# Nanobody design against a HEAT repeat domain-containing protein from Nostocales

Target sequence: MLSRTIEKYLKLFKYSPNYRETDRIADEMKQEFKASPPSVSEVIQELEKYASNPDYPGAYFIMMAAWSNLSKDYTPILCQILNDESHNGLHESVIELLDVLRDERAIPALSKALTYRWSYDEWFNVPRKSLLALAEIGTPEAKMVIESAAQSPEELISEDANLILDNW

Starting nanobody (both chains numbered sequentially): QVQLQESGGGLVQAGGSLRLSCAASGYTSSIYAMGWYRQAPGKEREFVAAIYKEYLRNYADSVKGRFTISRDNAKNTVYLQMNSLKPEDTAVYYCAAFERPFFWTEYWGQGTQVTVSS

Predicted structure:
């Protein structure tokens, strides 16, 4: 059960005495998810817990579980998390997953993410990775959003948008 | 498995240029990002530049404006054009590749020596 696996690894990381042991525990967790991927419904249930409580400490582990069993069924809850500014700490990871899911239902949330300017995000990775995800979706609607971003006063964002459009 | 092979290092005078190449082979379809790191003797390995897919490029402040990262998807090769080289750019340069998500697996090359003489 995914929730028990998350609790197990949260304890192991908390009491890890050094970075070598932390690395070993991380590898063990990756192998466990690869060998026995959680079900789609289990991943959605845990994402819903995080969506209701941004202080839920297992968020990173839930995302690793989602990567072990990809499904477009995650798109609605991922978009909910992306739209919620209180969950900004997970936004980059959520966008990376939406990128590989290539689900056009994510376009409105990705469009909103282009406006995010989180203080920790010095390189504008949240809005810039949203452009990459929109390009993967590749629909006319996604292109229109990217065209709007090409007008951004933030040079890193407008340069990325123009490069994507030049190779559309 | 992904294997990375760097080339293009060497000795160059200050103000000169070098172009590093890193060819990726193996199961490369899952690679999300590629980049360059460097390590001078007695120092920790430091970030130089990364490219996410073919578009999003990030640079360390110390190389911004002088170095350009690019990627040839057809050849699974990333390049680092290094201009206006300074003695402090002297280091072993390592190519790195990261799968999706990058937490899953990191691949590293063997490194190529760049030496900038005054």
């Amino acid at each position: 059960m995914l929730s028990r696996t998350i609790e197990k690894y949260l304890k192991l990381f908390k009491y890890s005495p050094n970075y070598r042991e932390t690395d070993r525990i991380a590898d063990e967790m990756k192998q466990e998810f690869k060998a026995s991927p959680p079900s789609v419904s289990e991943v959605i249930q845990e994402l819903e817990k995080y969506a209701s409580n941004p202080d839920y400490p297992g968020a990173y582990f839930i995302m690793m579980a989602a990567w072990s069993n990809l499904s477009k069924d995650y798109t609605p809850i991922l978009c909910q998390i992306l739209n919620d500014e209180s969950h900004n700490g997970l936004h980059e990871s959520v966008i990376e997953l939406l990128d590989v899911l290539r689900d056009e239902r994510a376009i409105p949330a990705l469009s909103k993410a282009l406006t995010y300017r989180w203080s920790y995000d010095e390189w504008f990775n949240v809005p810039r990775k949203s452009l990459l995800a929109l390009a993967e979706i590749g629909t006319p609607e996604a292109k229109m959003v990217i065209e709007s971003a090409a007008q951004s006063p933030e040079e890193l964002i407008s340069e990325d948008a123009n490069l994507i459009l030049d190779n559309w | 498995q992904v294997q990375l092979q760097e080339s293009g290092g060497g000795l160059v005078q200050a103000g000169g240029s070098l172009r590093l190449s890193c060819a990726a082979s193996g199961y490369t379809s899952s690679i999300y990002a590629m980049g360059w790191y460097r390590q001078a003797p007695g120092k920790e390995r430091e970030f130089v530049a990364a490219i996410y897919k073919e578009y999003l490029r990030n640079y360390a402040d110390s190389v911004k404006g002088r170095f350009t990262i690019s990627r040839d998807n057809a050849k699974n090769t990333v390049y680092l054009q290094m201009n206006s080289l300074k003695p402090e750019d002297t280091a072993v340069y390592y190519c790195a590749a990261f799968e999706r998500p990058f937490f899953w697996t990191e691949y590293w090359g063997q490194g190529t020596q760049v030496t900038v003489s005054s």

All structures and effects described here are computed predictions, and none comes from a measurement.

## The CDR2 contact patch

Q: Binder Y55, in CDR2, rests on target L132, L163, I164 and N167, while W104, in CDR3, makes a backbone hydrogen bond to target K30. What does Y55→N/W104→I do?

A: It is predicted to weaken binding greatly, and no reliable pose emerges. Lost aromatic surface may be responsible, though neither substitution is isolated. The starting design remains the incumbent, the best so far, on which each variant is built.

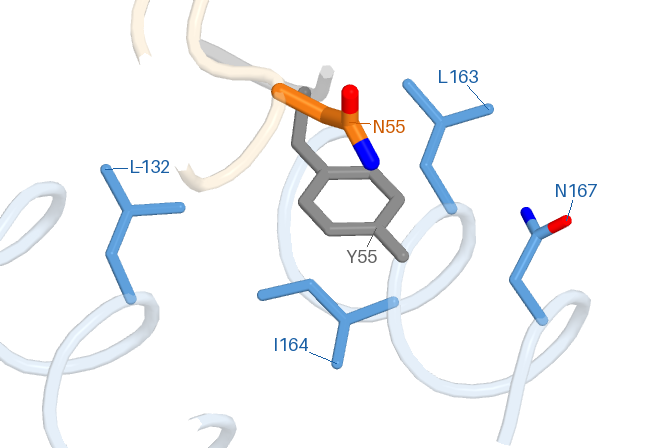
Y55→N overlaid on the earlier pose near target L132, L163, I164 and N167, with the old side chain gray, the new orange and the target blue. Each close-up shows one of several predicted models, with close polar atoms joined by dashes; the text counts only contacts that most of the models share.

Q: Binder L56 lies against target R128, K129 and L132. How does L56→V fare?

A: It is computed to be unfavorable. Valine keeps R128 and L132 but loses K129, probably because it is too short.

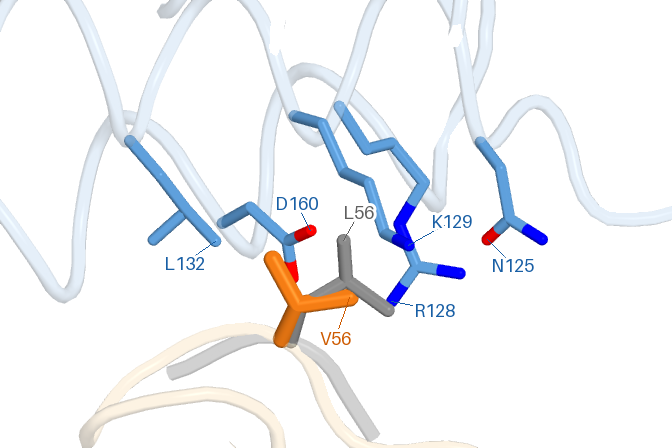
L56→V beside target R128, K129 and L132.

Q: Next to L56, binder R57 hydrogen-bonds to target R128 through its backbone. What about L56→W/R57→W?

A: This variant is far less likely to bind, by the model, and has no dependable placement. Adjacent tryptophans may crowd the site.

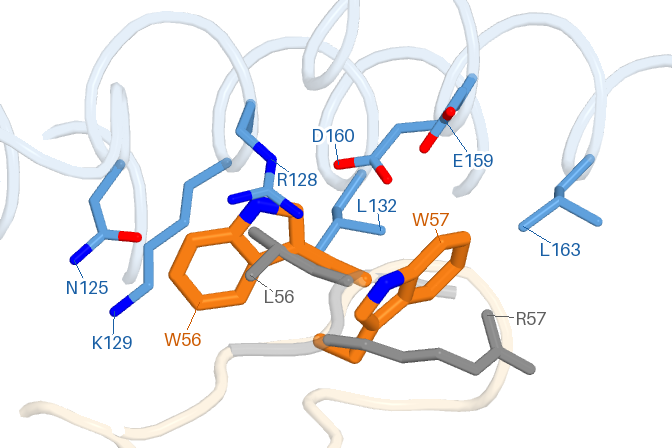
L56→W/R57→W overlaid on the earlier pose near target R128, K129, L132 and L163.

Q: Binder Y55 covers target L132, L163, I164 and N167. What happens with Y55→L?

A: Predicted binding weakens sharply. Leucine retains the hydrophobic partners but misses N167, suggesting that tyrosine's reach, ring or hydroxyl matters beyond simple greasiness.

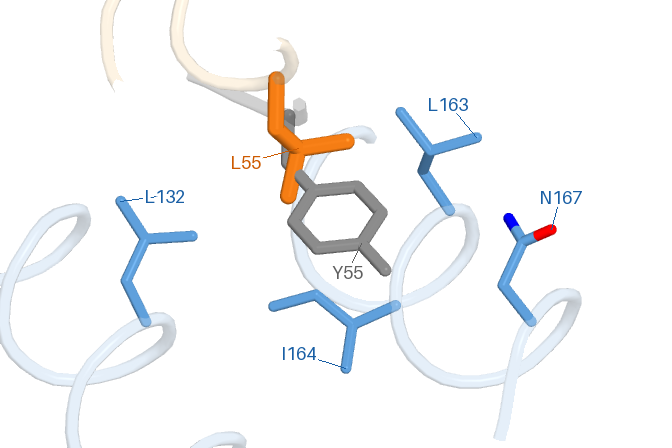
Y55→L among target L132, L163, I164 and N167.

Q: Binder Y32, in CDR1, grazes target E96, D99, K129 and L132, and R57 bonds to target R128. What follows from Y32→N/R57→H?

A: The pair is computed to be unfavorable. H57 preserves the backbone bond, but N32 has no lasting contact and binder K53 leaves target L132. Either substitution could be responsible.

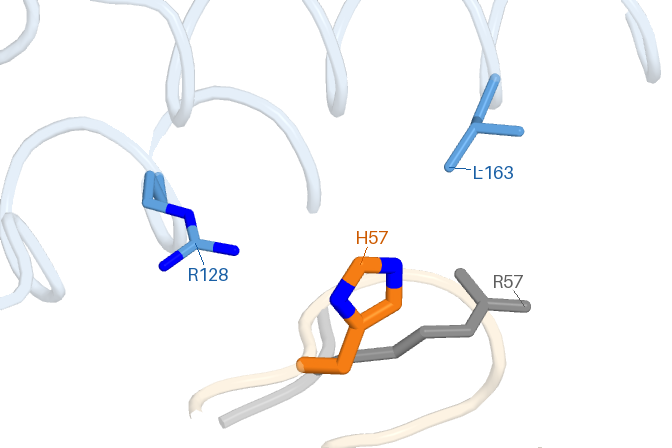
R57→H near target R128 and L163.

Q: Binder Y59 only brushes target W123. Does Y59→N matter?

A: Yes, it is predicted to weaken binding. Asparagine still brushes W123, while binder F103 gains target M64 and binder K53 loses target L132. These shifts offer no clear explanation.

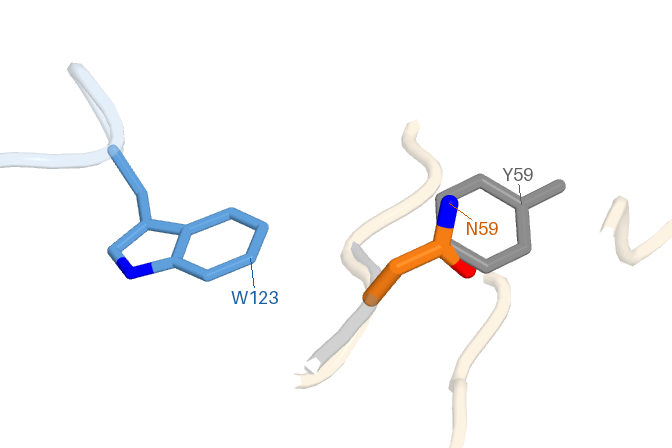
Y59→N near target W123.

Q: Binder N58 sits against target W123 and hydrogen-bonds to target R128. What is the effect of N58→L?

A: It is computed to be highly unfavorable, leaving the pose uncertain. Leucine is similar in size but has no amide, so the lost hydrogen bond is a likely cause.

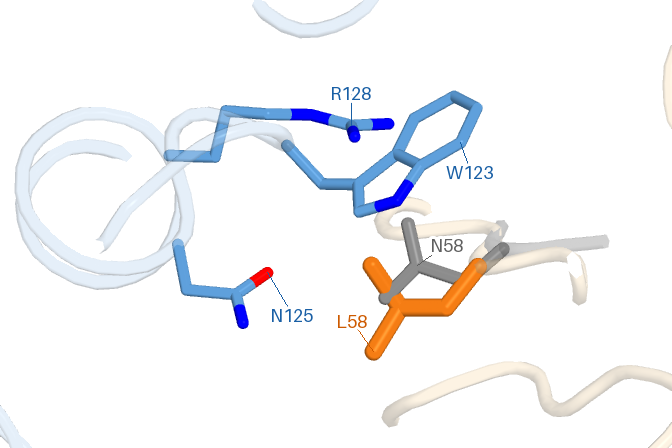
N58→L beside target W123, N125 and R128.

## Contacts across CDR3 and CDR2

Q: Binder F103, in CDR3, lightly touches target K30 and Y60. How does F103→W compare?

A: Predicted binding is essentially unchanged, and the incumbent stays. Tryptophan finds no steady partner, so its extra surface apparently goes unused.

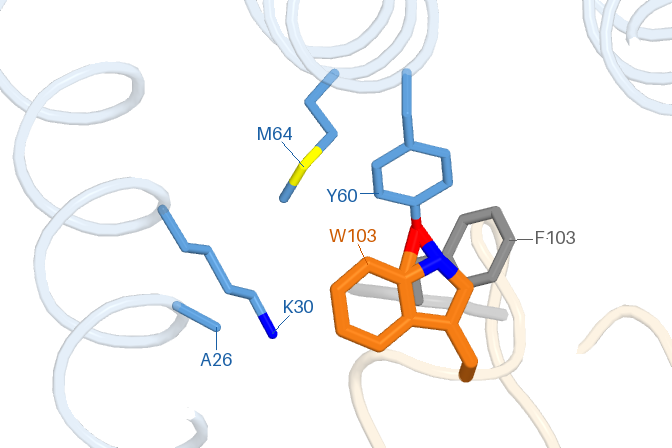
F103→W near target A26, K30, Y60 and M64.

Q: Binder L56 contacts target R128, K129 and L132. What does L56→M do?

A: It is predicted to strengthen binding and becomes the incumbent. Methionine keeps those partners and adds target N125. Its long, flexible chain probably fits along the hydrocarbon stems of R128 and K129 better than a branched one.

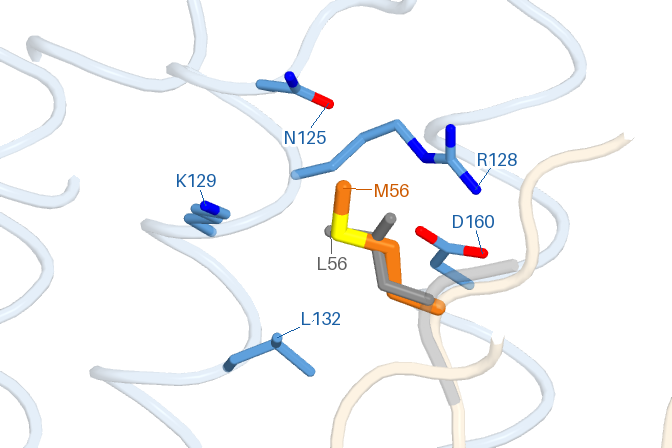
L56→M against target N125, R128, K129 and L132.

Q: Binder R57 holds target R128 through its backbone. What comes of R57→I?

A: The variant is less likely to bind, by the model. The bond survives, and binder R100 even gains a salt bridge to target D99, so the contacts do not explain the loss.

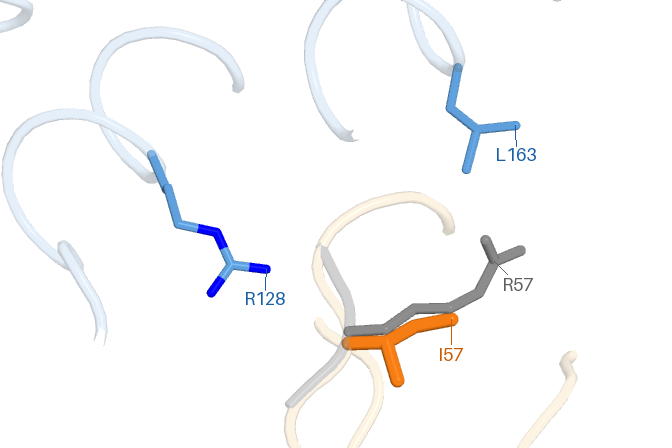
R57→I near target R128 and L163.

Q: In the incumbent, binder F102 nestles among target Y60, M63, M64, W67 and S93. How does F102→I fare?

A: It is computed to be roughly neutral and is not kept. Isoleucine merely skims target E96. However, binder Y32 settles on target E96 and K129, and binder R100 pairs with target D99, which may compensate.

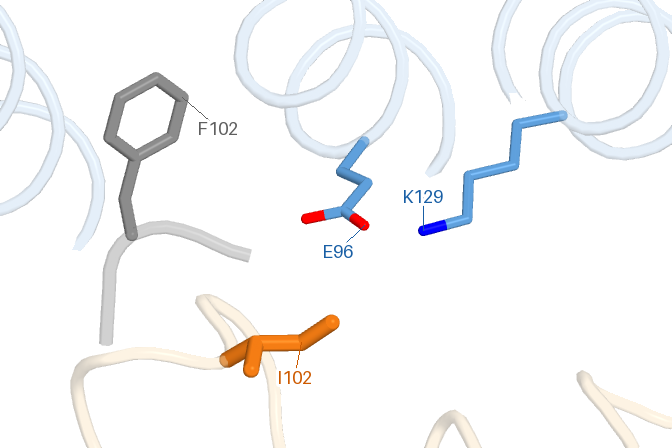
F102→I near target E96 and K129, with the old binder overlaid on the new pose.

Q: Binder R57 and N58 both bond to target R128, and N58 also touches target W123. What about R57→Y/N58→M?

A: Together they are predicted to weaken binding. Y57 keeps the backbone bond and binder Y52 gains target L132, but M58 only grazes target N125 and R128. Losing asparagine's contacts plausibly contributes, although replacing R57 may also cost something.

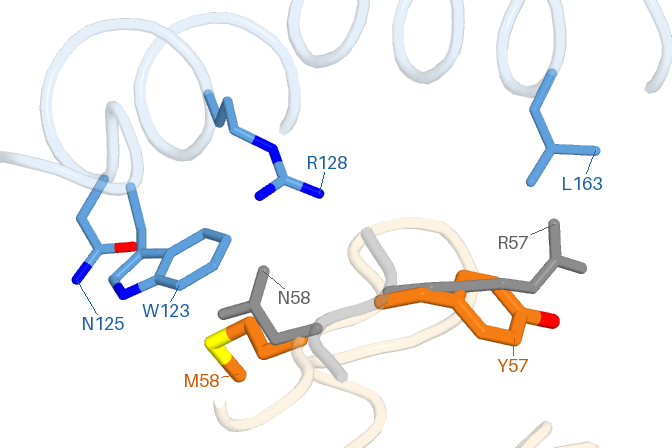
R57→Y/N58→M near target W123, N125, R128 and L163.

Q: Binder E54, in CDR2, has no regular target partner. What happens with E54→Y?

A: It is computed to be unfavorable. Tyrosine finds no partner either, and binder W104 gains target W67. The contacts leave this result unexplained.

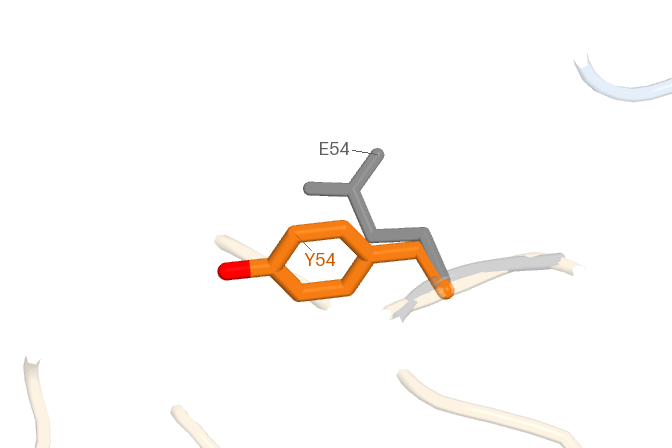
E54→Y, with no target residue close enough to show.

Q: Binder Y52 leans on target K129. F103 now touches target K34 and W67 and makes a backbone hydrogen bond to target K30. What does Y52→V/F103→P do?

A: This variant is more likely to bind, by the model, and both substitutions enter the incumbent. V52 meets target L132, a natural hydrophobic match, while P103 rests on K30 and may stiffen CDR3. Their contributions cannot be separated.

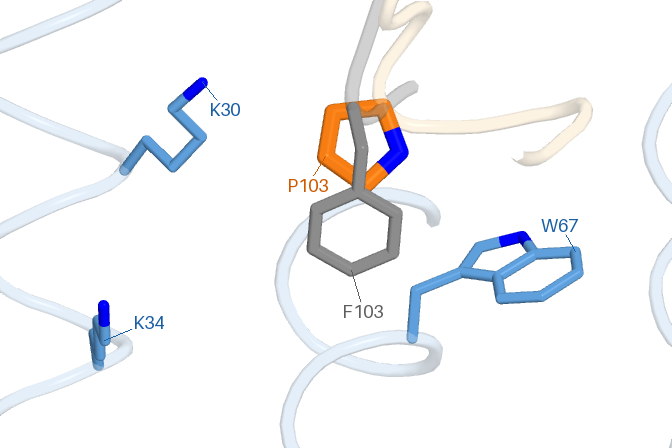
F103→P near target K30, K34 and W67.

Q: Binder V52 sits on target L132. What is the effect of V52→D?

A: It is predicted to weaken binding severely, with no trustworthy pose. Burying a carboxylate against leucine would probably cost its water shell and return little.

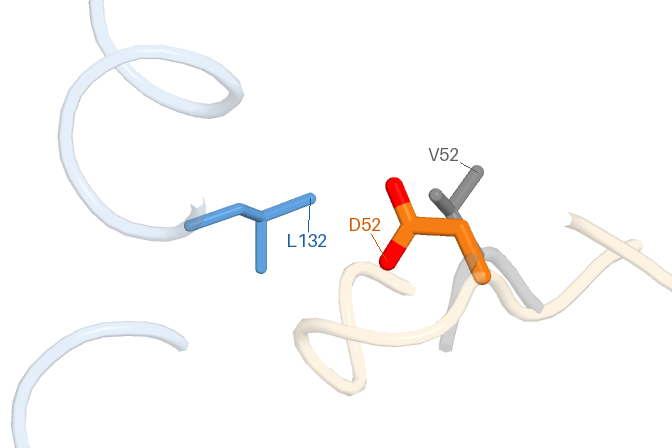
V52→D overlaid on the earlier pose beside target L132.

Q: Binder E54 lacks a stable contact, whereas N58 engages target W123 and R128. How does E54→D/N58→F fare?

A: The pair is computed to be strongly unfavorable, and the binder shifts. D54 remains unengaged, while F58 lies on target R128, K129 and L132 without the hydrogen bond. Binder M56 trades target N125 and K129 for D160 and I164, and binder D61 approaches the like-charged target E122. The bulky ring may displace CDR2, though it is not tested alone.

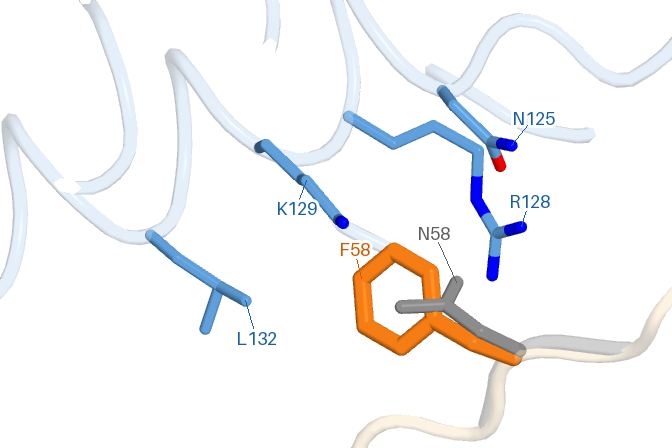
N58→F near target N125, R128, K129 and L132, with the old binder overlaid on the new pose.

## The CDR3 loop

Q: In the incumbent, binder R100 makes no persistent target contact. What follows from R100→P?

A: It is predicted to strengthen binding and is carried forward. P100 meets target W67, and neighboring P101 gains target M64 and a backbone bond to target K30, while losing E96. Binder F102 leaves target M64 and binder Y55 leaves target L132. Proline probably suits the flat tryptophan ring and helps fix the loop's shape.

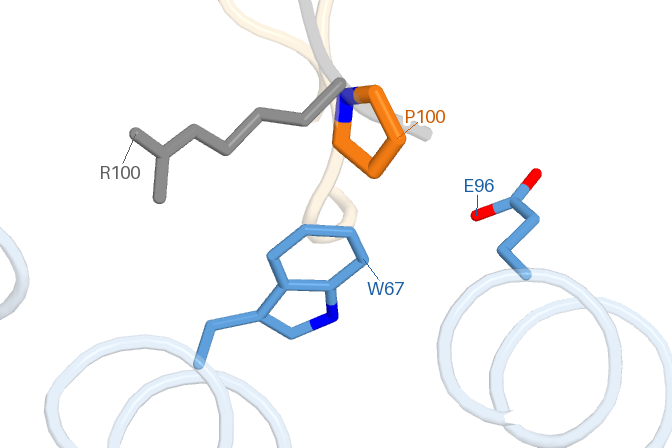
R100→P near target W67 and E96, with the old binder overlaid on the new pose.

Q: Binder P101 contacts target K30, M64 and W67, and W104 lies on target E96 and K129, hydrogen-bonding to E96. What about P101→S/W104→F?

A: The model finds binding about equally likely, so the incumbent stands. S101 hydrogen-bonds to K30 but loses the packing, and F104 retains only packing on E96. Binder F102 gains target M63 and M64, and binder Y55 regains target L132, perhaps offsetting the losses.

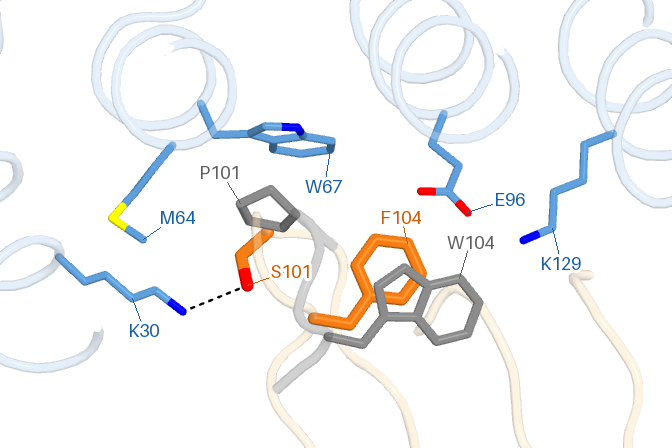
P101→S/W104→F among target K30, M64, W67, E96 and K129.

## The whole interface

The best design carries Y52→V/L56→M/R100→P/F103→P. It has a confidently modelled interface and is predicted to bind far better than the start.

Final sequence: QVQLQESGGGLVQAGGSLRLSCAASGYTSSIYAMGWYRQAPGKEREFVAAIVKEYMRNYADSVKGRFTISRDNAKNTVYLQMNSLKPEDTAVYYCAAFEPPFPWTEYWGQGTQVTVSS

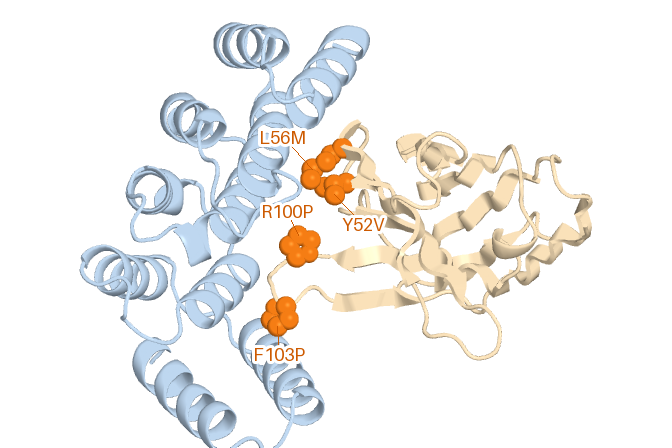
The final complex, with the target pale blue, the binder pale orange and the substituted side chains as orange spheres.

In CDR2, the predictions favor a flexible hydrophobic methionine at 56, spanning target N125, R128, K129 and L132, and a small polar asparagine at 58, bonding to target R128 beside W123. They favor tyrosine at 55 over target L163, I164 and N167, and accommodate valine at 52 against L132. Binder K53 forms salt bridges with target D99 and E136, but is never varied.

In CDR3, the predictions favor proline at 100 against target W67. Binder P101 and P103 contact target K30 and M64, and W104 meets target E96 and K129. Positions 101 to 104 appear more tolerant, since several variants there leave predicted binding about level.

The predictions argue against a negative charge at 52, a smaller residue at 55, valine at 56, paired tryptophans at 56 and 57, and hydrophobic replacements at 58. They also favor retaining binder E54, R57 and Y59, even though those side chains make little direct contact with the target.